Side-chain substitutions in a nanobody against acyl carrier protein

The target, acyl carrier protein from Nitrosomonas marina: MSANKVVKGILSEKLGVDRRSIRMESRIGDDLGADSLKYLEIIIALESGLDIRIEDADAEKVVTVRDLLDVVRNEVDLKRQAKAA

The starting binder, a nanobody numbered sequentially along its chain: QVQLQESGGGLVQAGESLRLSCAASGGTSSIEIMGWFRQAPGKEREFVASIRRDGSTDYAMDFVKGRFTISRDNSKNTLYLQMNSLKPEDTAVYYCAAIVSSGGRPGGFGIFYWGQGTQVTVSS

The predicted pose of the binder on its target:
């Protein structure tokens, strides 16, 4: 399952929004309605669902769905690189 | 940098009570939300309860069923979780979390800090 599908699925589930309305430019707070607590729950769900670690500094910089997807893809790539080492 | 230290975990029998504490130090004046999460073996870390700077609280409804009470002593920068009528399914590592404002940055969710966790074990 692609990182895009996983990210949109978790956003839809945790925020109660239609997956089809989630765009790359959507602001997770202003457009999708996340507050800080919901955002933390989303990060936890992503870490668990993808078996990755998202650094606090990276999570802090996220504003849009694109930002979140970029962070997630990077961590998935780093996990695969560490496994191949 | 905010530092969080949990205490008060332990081994208890079903039906007993425990009170968890979380001492916060460092830039504590910037903490907007403090809360408790827990992680049972083989499960994902899950939300338990939170309290905002203004004292408003939020609870995981189906999970705590009125048995847990979050509170905060602002003079000591200490967060508490009173856990009553404990059940074996409450067995988990309990984590304190803090959400610190990002220095007034618009649109930000803040910076998240975690304690190291305290083990709660409830035997039948």
């Amino acid at each position: 399952m692609s990182a895009n599908k996983v990210v949109k699925g978790i956003l839809s589930e945790k925020l109660g929004v239609d997956r089809r309305s989630i765009r790359m430019e959507s602001r997770i707070g202003d457009d999708l309605g996340a507050d800080s607590l919901k955002y933390l729950e989303i990060i936890i769900a992503l870490e668990s669902g993808l078996d990755i670690r998202i650094e606090d500094a990276d999570a802090e910089k996220v504003v849009t769905v694109r930002d979140l997807l970029d962070v997630v893809r990077n961590e998935v790539d780093l996990k695969r690189q560490a496994k191949a080492a | 940098q905010v530092q969080l230290q949990e205490s008060g975990g332990g081994l208890v029998q079903a039906g007993e009570s425990l009170r968890l504490s979380c001492a916060a130090s460092g830039g504590t004046s910037s903490i907007e939300i403090m809360g408790w999460f827990r992680q049972a073996p083989g499960k994902e870390r899950e939300f338990v309860a939170s309290i905002r700077r203004d004292g408003s609280t939020d609870y995981a409804m189906d999970f705590v069923k009125g048995r847990f009470t979050i509170s905060r002593d602002n003079s000591k920068n200490t967060l508490y979780l009173q856990m009553n009528s404990l059940k074996p399914e409450d067995t988990a590592v309990y984590y304190c979390a803090a959400i610190v404002s990002s220095g007034g940055r618009p649109g930000g969710f803040g910076i998240f800090y975690w304690g190291q966790g305290t083990q709660v074990t409830v035997s039948s």

The site was a mostly helical face of the target. Its Ser36, Leu37, Tyr39, Leu40 and Ile44 lay along one helix, with Asp35 in the preceding loop and Glu60 on another helix, so that hydrophobic side chains were bordered by acidic ones. The nanobody met this face with CDR3 residues such as Phe109 and Phe112, with Arg52 of CDR2, and with framework residues including Phe37, Phe47 and Trp114.

All structures and binding effects described here were computed, not measured. Each mutant was compared with the parent sequence, meaning the best design up to that point, and substitutions always refer to the nanobody.

With Phe109Tyr, in CDR3, predicted binding was reduced. The phenylalanine had rested against the target's Ile28, Gly29, Ala34, Asp35, Ser36 and Tyr39, and its backbone had hydrogen-bonded to Ser36. Tyrosine made a hydrogen bond to the Gly29 backbone but kept only the packing against Tyr39. Accommodating the hydroxyl probably pulled the ring out of a closer fit.

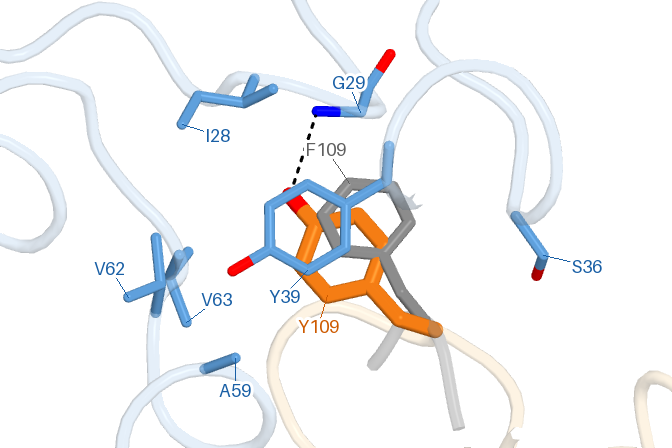
Phe109Tyr near target Ile28, Gly29, Ser36 and Tyr39, with the old side chain in gray, the new one in orange and target residues in blue. In every panel, a dashed line is a polar contact in that particular model; a bond that most other predictions lack is treated as absent in the text.

Gly110Ser, at the next CDR3 position, came out far behind in the prediction. The glycine had only grazed target Glu60, yet the mutant could not be placed reliably on the target. Glycine permits unusual backbone angles, which may have mattered to the loop in this parent sequence.

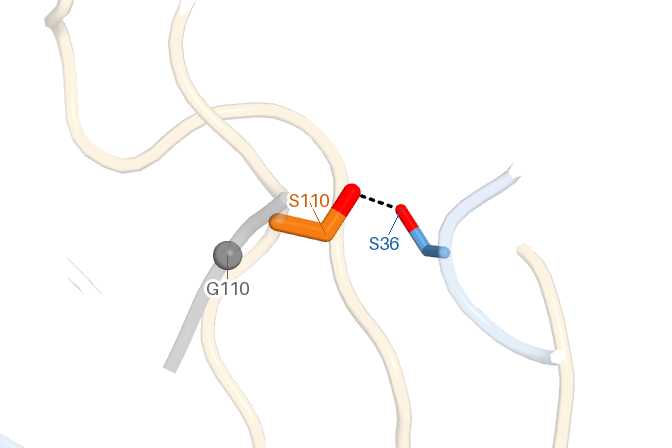
Gly110Ser beside target Ser36.

Predicted affinity fell sharply for Phe109Trp + Gly110Leu. Both side chains grew where the nanobody's Phe109 had been closely surrounded, and no dependable model of the complex emerged. Crowding was plausible, but the loss could not be assigned to either substitution.

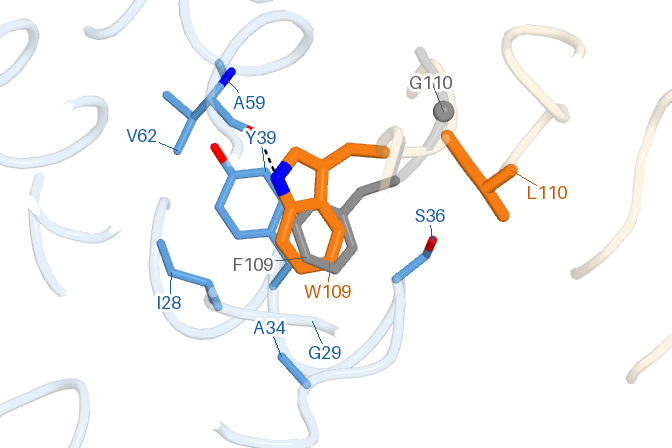
Phe109Trp + Gly110Leu near target Ile28, Gly29, Ser36 and Tyr39.

For Gly110Lys, predicted affinity was also much lower. A long, positive side chain might seem suited to a position near target Glu60, but the binding mode became uncertain. Since small, neutral serine had fared similarly, neither length nor charge alone seemed to be the cause.

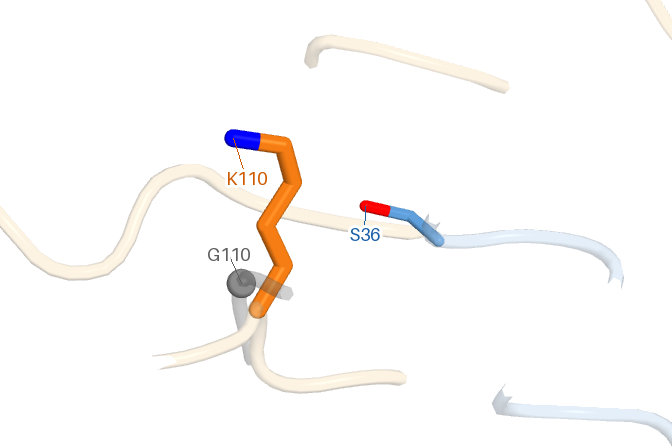
Gly110Lys beside target Ser36.

Gly110Ala + Phe112Ile greatly reduced predicted binding. The mutant added a methyl group at the glycine and removed the CDR3 ring that had lain against target Tyr39 and Leu40. Its placement was too doubtful to show new contacts, and either substitution could have been responsible.

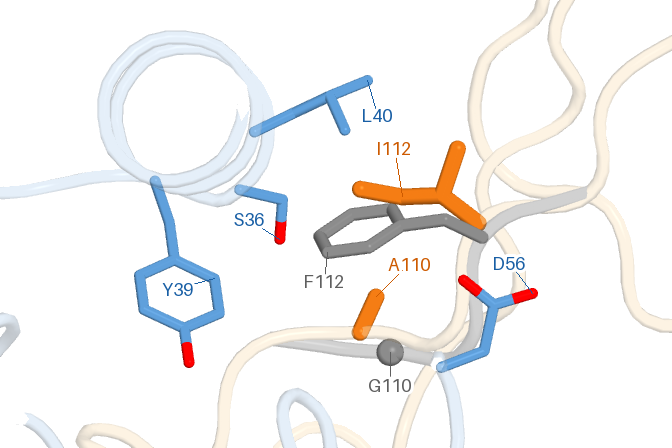
Gly110Ala + Phe112Ile laid onto the parent's pose, with target Ser36, Tyr39, Leu40 and Asp56.

In CDR2, Asp58Ala came out far behind in the prediction, with no well-defined complex. The aspartate had made only marginal contact with target Leu37, so its contacts did not explain a loss of this size.

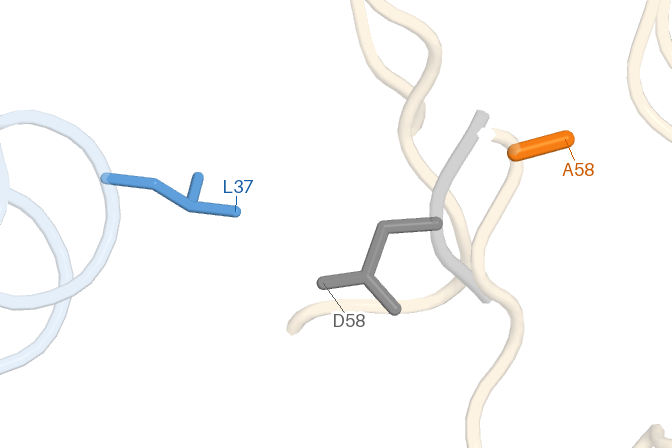
Asp58Ala beside target Leu37.

Phe112Trp improved predicted binding and became the parent sequence. Tryptophan kept the packing against target Tyr39 and Leu40, reached on to Ile43 and Ala59, and hydrogen-bonded to Asp56. An indole offers both a broad nonpolar face and an NH donor, which appeared to suit a hydrophobic patch with an acid at its edge. Nearby, the backbone hydrogen bond to target Ser36 passed from the nanobody's Phe109 to its Gly110, and its Ile99 gained contact with target Leu37.

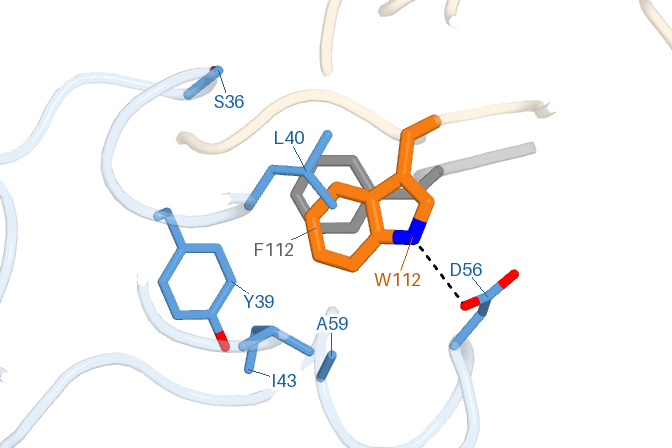
Phe112Trp among target Tyr39, Leu40, Ile43, Asp56 and Ala59.

Predicted affinity decreased with Phe109Leu. Leucine still touched target Ile28 and Tyr39 but no longer reached Gly29, Ala34 or Asp35. Taken with the tyrosine result, this suggested that the position needed a flat, nonpolar ring and that hydrophobicity alone was insufficient.

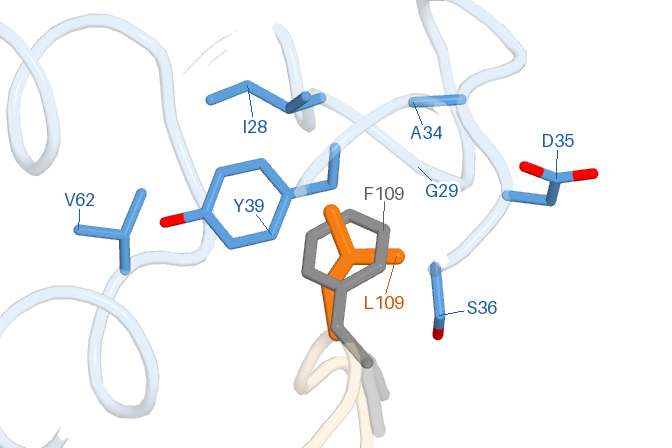
Phe109Leu near target Ile28, Gly29, Ala34, Asp35 and Tyr39.

Ile99Trp + Phe109Tyr, both in CDR3, had much lower predicted affinity and no trustworthy bound structure. The isoleucine had sat against target Ser36 and Leu37, where an indole may have been too bulky. Tyrosine at 109 had already been unfavorable in an earlier parent, however, so the tryptophan's share was unknown.

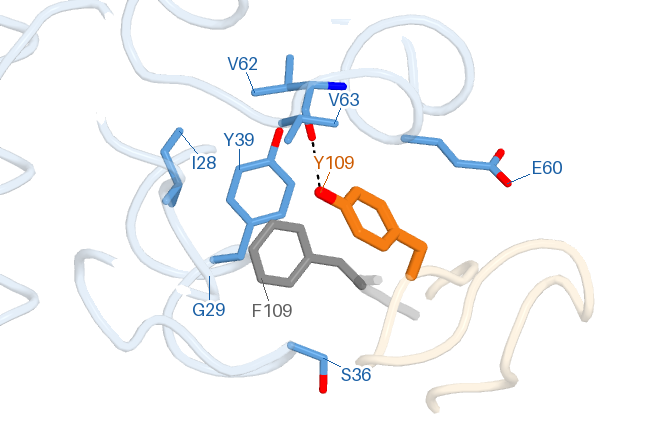
The Phe109Tyr substitution of this mutant, near target Ile28, Gly29, Ser36 and Tyr39.

Predicted binding was greatly reduced by Pro106Met, in CDR3. The proline had just brushed target Val63, and methionine found no lasting contact. The hydrogen bond to target Ser36 moved back from the nanobody's Gly110 to its Phe109, and its Ile99 left target Leu37. Because proline restricts the backbone, it may have served mainly to hold the loop in shape.

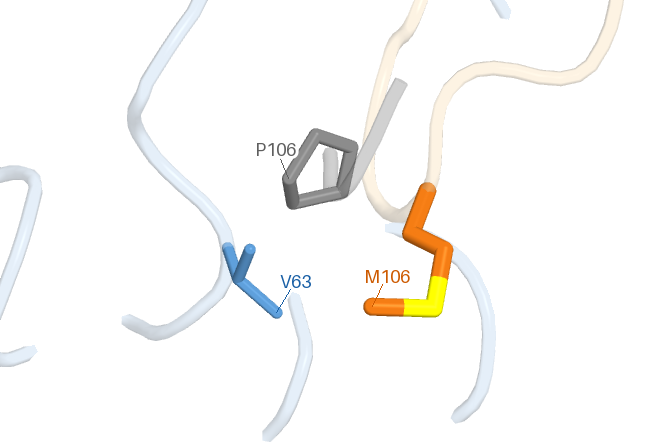
Pro106Met beside target Val63.

Ile33Ala, in CDR1, came out ahead in the prediction and was carried forward along with Trp112. The isoleucine had scarcely met target Leu37, whereas the smaller alanine packed against it. The nanobody's Glu32 also gained a hydrogen bond to target Ser36, although its Phe37 and Phe47 lost contact with Leu37. Removing bulk may have let CDR1 settle closer to the helix.

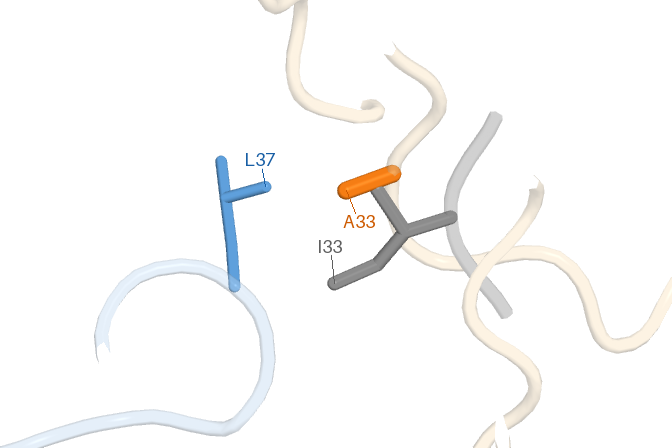
Ile33Ala beside target Leu37.

With Arg52Lys, in CDR2, predicted affinity was lower. Both residues formed a salt bridge with target Asp35 and packed against Leu37, so the contacts did not account for the difference. Arginine's flat guanidinium group may simply pair with this carboxylate better than lysine's amine does.

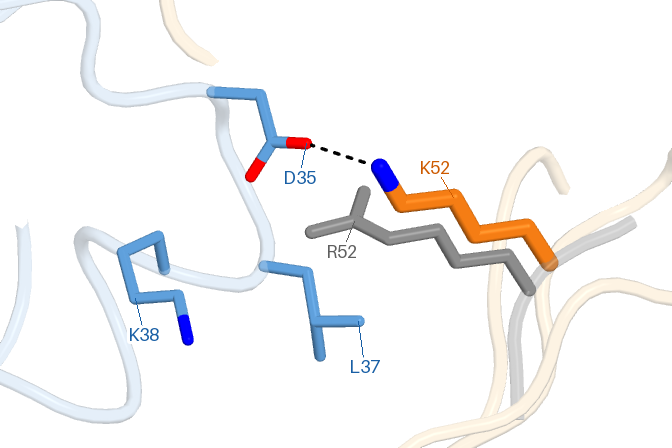
Arg52Lys near target Asp35, Leu37 and Lys38.

Glu32Leu, in CDR1, reduced predicted binding. Leucine could not replace the glutamate's hydrogen bond to target Ser36 and made little contact with it. The nanobody's Trp112 also lost its bond to target Asp56, and the backbone bond to Ser36 shifted from its Gly110 to its Phe109. A polar acceptor seemed the better neighbor for this serine.

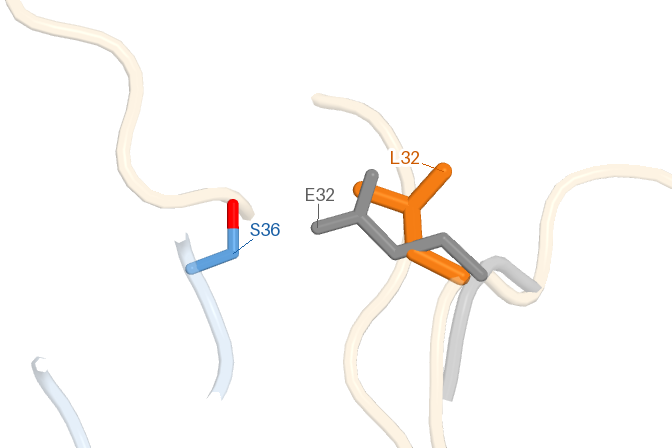
Glu32Leu beside target Ser36.

Predicted affinity decreased steeply for Phe109Ile + Trp112Leu, which replaced both CDR3 rings with aliphatic groups. Isoleucine made a backbone hydrogen bond to target Ser36 but packed only against Tyr39. Leucine kept only target Leu40 and had no side-chain donor for Asp56, while the nanobody's Trp114 came away from target Leu40 and Ile44. Lost packing was the likely cause, though the two substitutions could not be weighed separately.

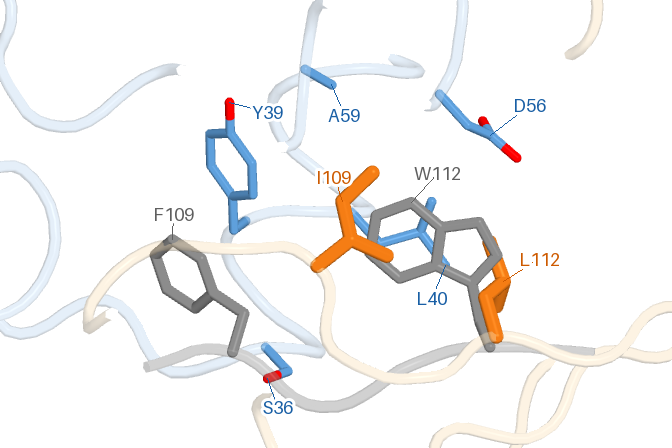
Phe109Ile + Trp112Leu, with the old binder laid onto the new pose, near target Ser36, Tyr39, Leu40, Asp56 and Ala59.

Ser50Tyr, in CDR2, came out far behind in the prediction. Serine had touched target Leu37 and hydrogen-bonded to Glu41, and tyrosine kept only the Leu37 contact. Contacts also shifted as far away as the nanobody's Glu44 and Ile111, suggesting that the large ring had disturbed how the nanobody sat on the helix.

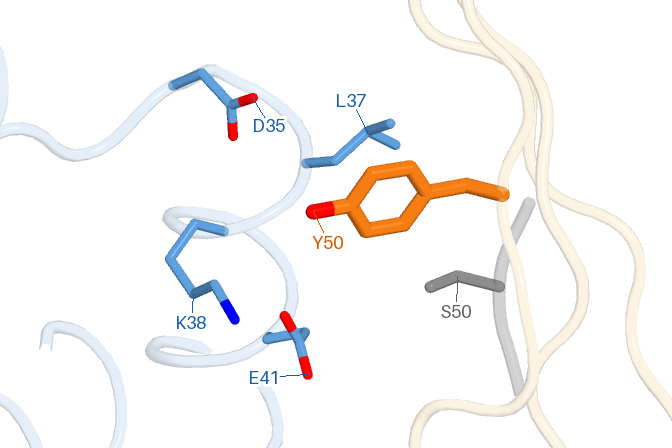
Ser50Tyr near target Asp35, Leu37, Lys38 and Glu41.

For Arg52Val, predicted affinity decreased. The short, uncharged valine gave up the salt bridge with target Asp35 and hardly reached Leu37. Since lysine had also fallen short, the position appeared to favor arginine's particular combination of reach, shape and charge.

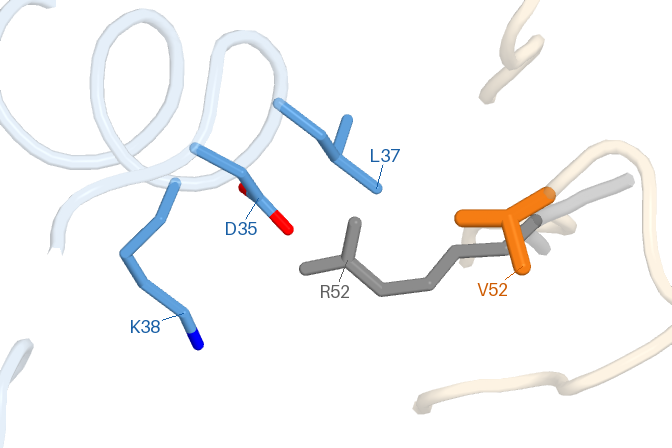
Arg52Val near target Asp35, Leu37 and Lys38.

Gly110Glu left predicted binding essentially unchanged, and the parent sequence was kept. Glutamate preserved the backbone hydrogen bond to target Ser36 and added packing against it, while the nanobody's Glu32 lost its own bond to that serine. Glycine was therefore not strictly required. Serine and lysine had been tried before Trp112 and Ala33 were present, so the difference could reflect the altered background or the side chain itself.

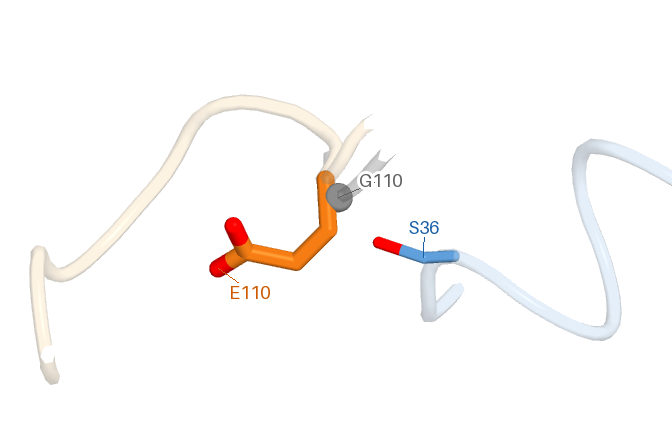
Gly110Glu beside target Ser36.

With Ser50Gly + Arg105Gln, in CDR2 and CDR3, predicted affinity increased, and the mutant became the parent sequence. Glycine gave up the hydrogen bond to target Glu41 and most contact with Leu37, and glutamine gave up the salt bridge with target Glu60. Meanwhile the nanobody's Asp58 came to pack against target Leu37 and Glu41, and its Ala33 lost contact with Leu37. Space freed at position 50 may have let CDR2 approach more closely, but neither substitution was tested alone.

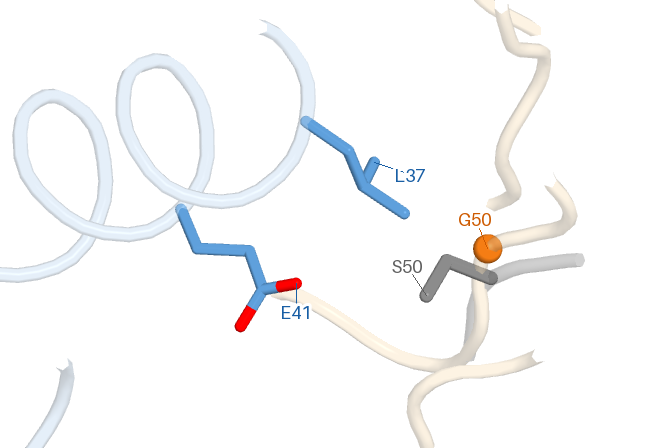
The Ser50Gly substitution of this mutant, near target Leu37 and Glu41.

Predicted affinity was far lower after Gly50Glu. The glutamate packed against target Leu37, which glycine had barely reached, but it brought a negative charge close to target Glu41. The nanobody's Asp58 lost its packing on both residues, and its Glu32 lost the bond to target Ser36. Repulsion probably contributed, although the poor result with neutral tyrosine pointed to size as well.

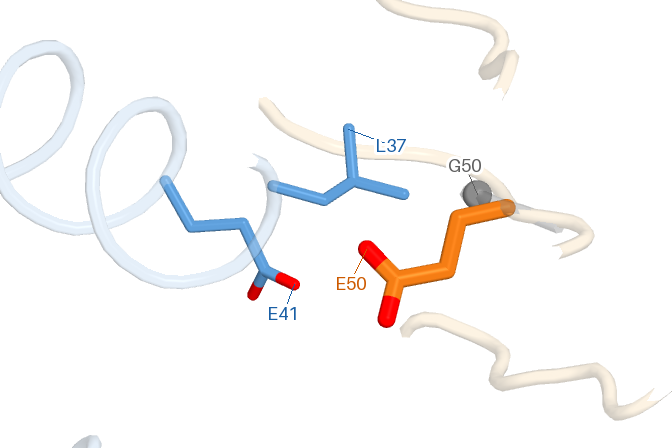
Gly50Glu near target Leu37 and Glu41.

The best design overall carried Ile33Ala + Ser50Gly + Arg105Gln + Phe112Trp. It came out far ahead of the starting nanobody in the prediction, and its interface was modelled with confidence.

Its sequence: QVQLQESGGGLVQAGESLRLSCAASGGTSSIEAMGWFRQAPGKEREFVAGIRRDGSTDYAMDFVKGRFTISRDNSKNTLYLQMNSLKPEDTAVYYCAAIVSSGGQPGGFGIWYWGQGTQVTVSS

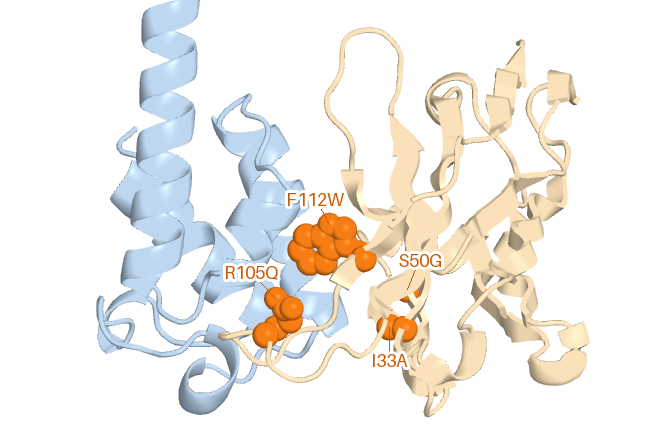
The final complex, with the target in pale blue, the nanobody in pale orange and the side chains that differ from the start as orange spheres.

The predictions favored a binder that covered the target's hydrophobic helical face with well-fitted CDR3 rings. Position 109 did best as phenylalanine, spanning target Ile28, Gly29, Ala34, Asp35, Ser36 and Tyr39. Position 112 did best as tryptophan, covering target Tyr39, Leu40 and Ala59 while hydrogen-bonding to Asp56. The nanobody's Ile99, Phe37 and Trp114 extended the nonpolar cover over target Leu37, Leu40 and Ile44.

Around this core, the predictions favored specific polar partners: arginine at 52 for target Asp35, and glutamate at 32 and the backbone at 110 for target Ser36. Aspartate at 58, which formed a salt bridge with target Lys38 in the final model, and proline at 106 were both worth keeping despite their slight initial contacts. Near target Leu37, small residues were preferred, with alanine at 33 and glycine at 50, the latter tested only together with glutamine at 105. The salt bridge to target Glu60 was dispensable in that combination.

The choices to avoid, according to the predictions, were a bulky or acidic residue at 50, a hydroxyl or an aliphatic side chain in place of the plain ring at 109, and the loss of arginine at 52 or glutamate at 32. Position 110 called for caution, since only glutamate matched glycine, and it was tried in just one parent sequence.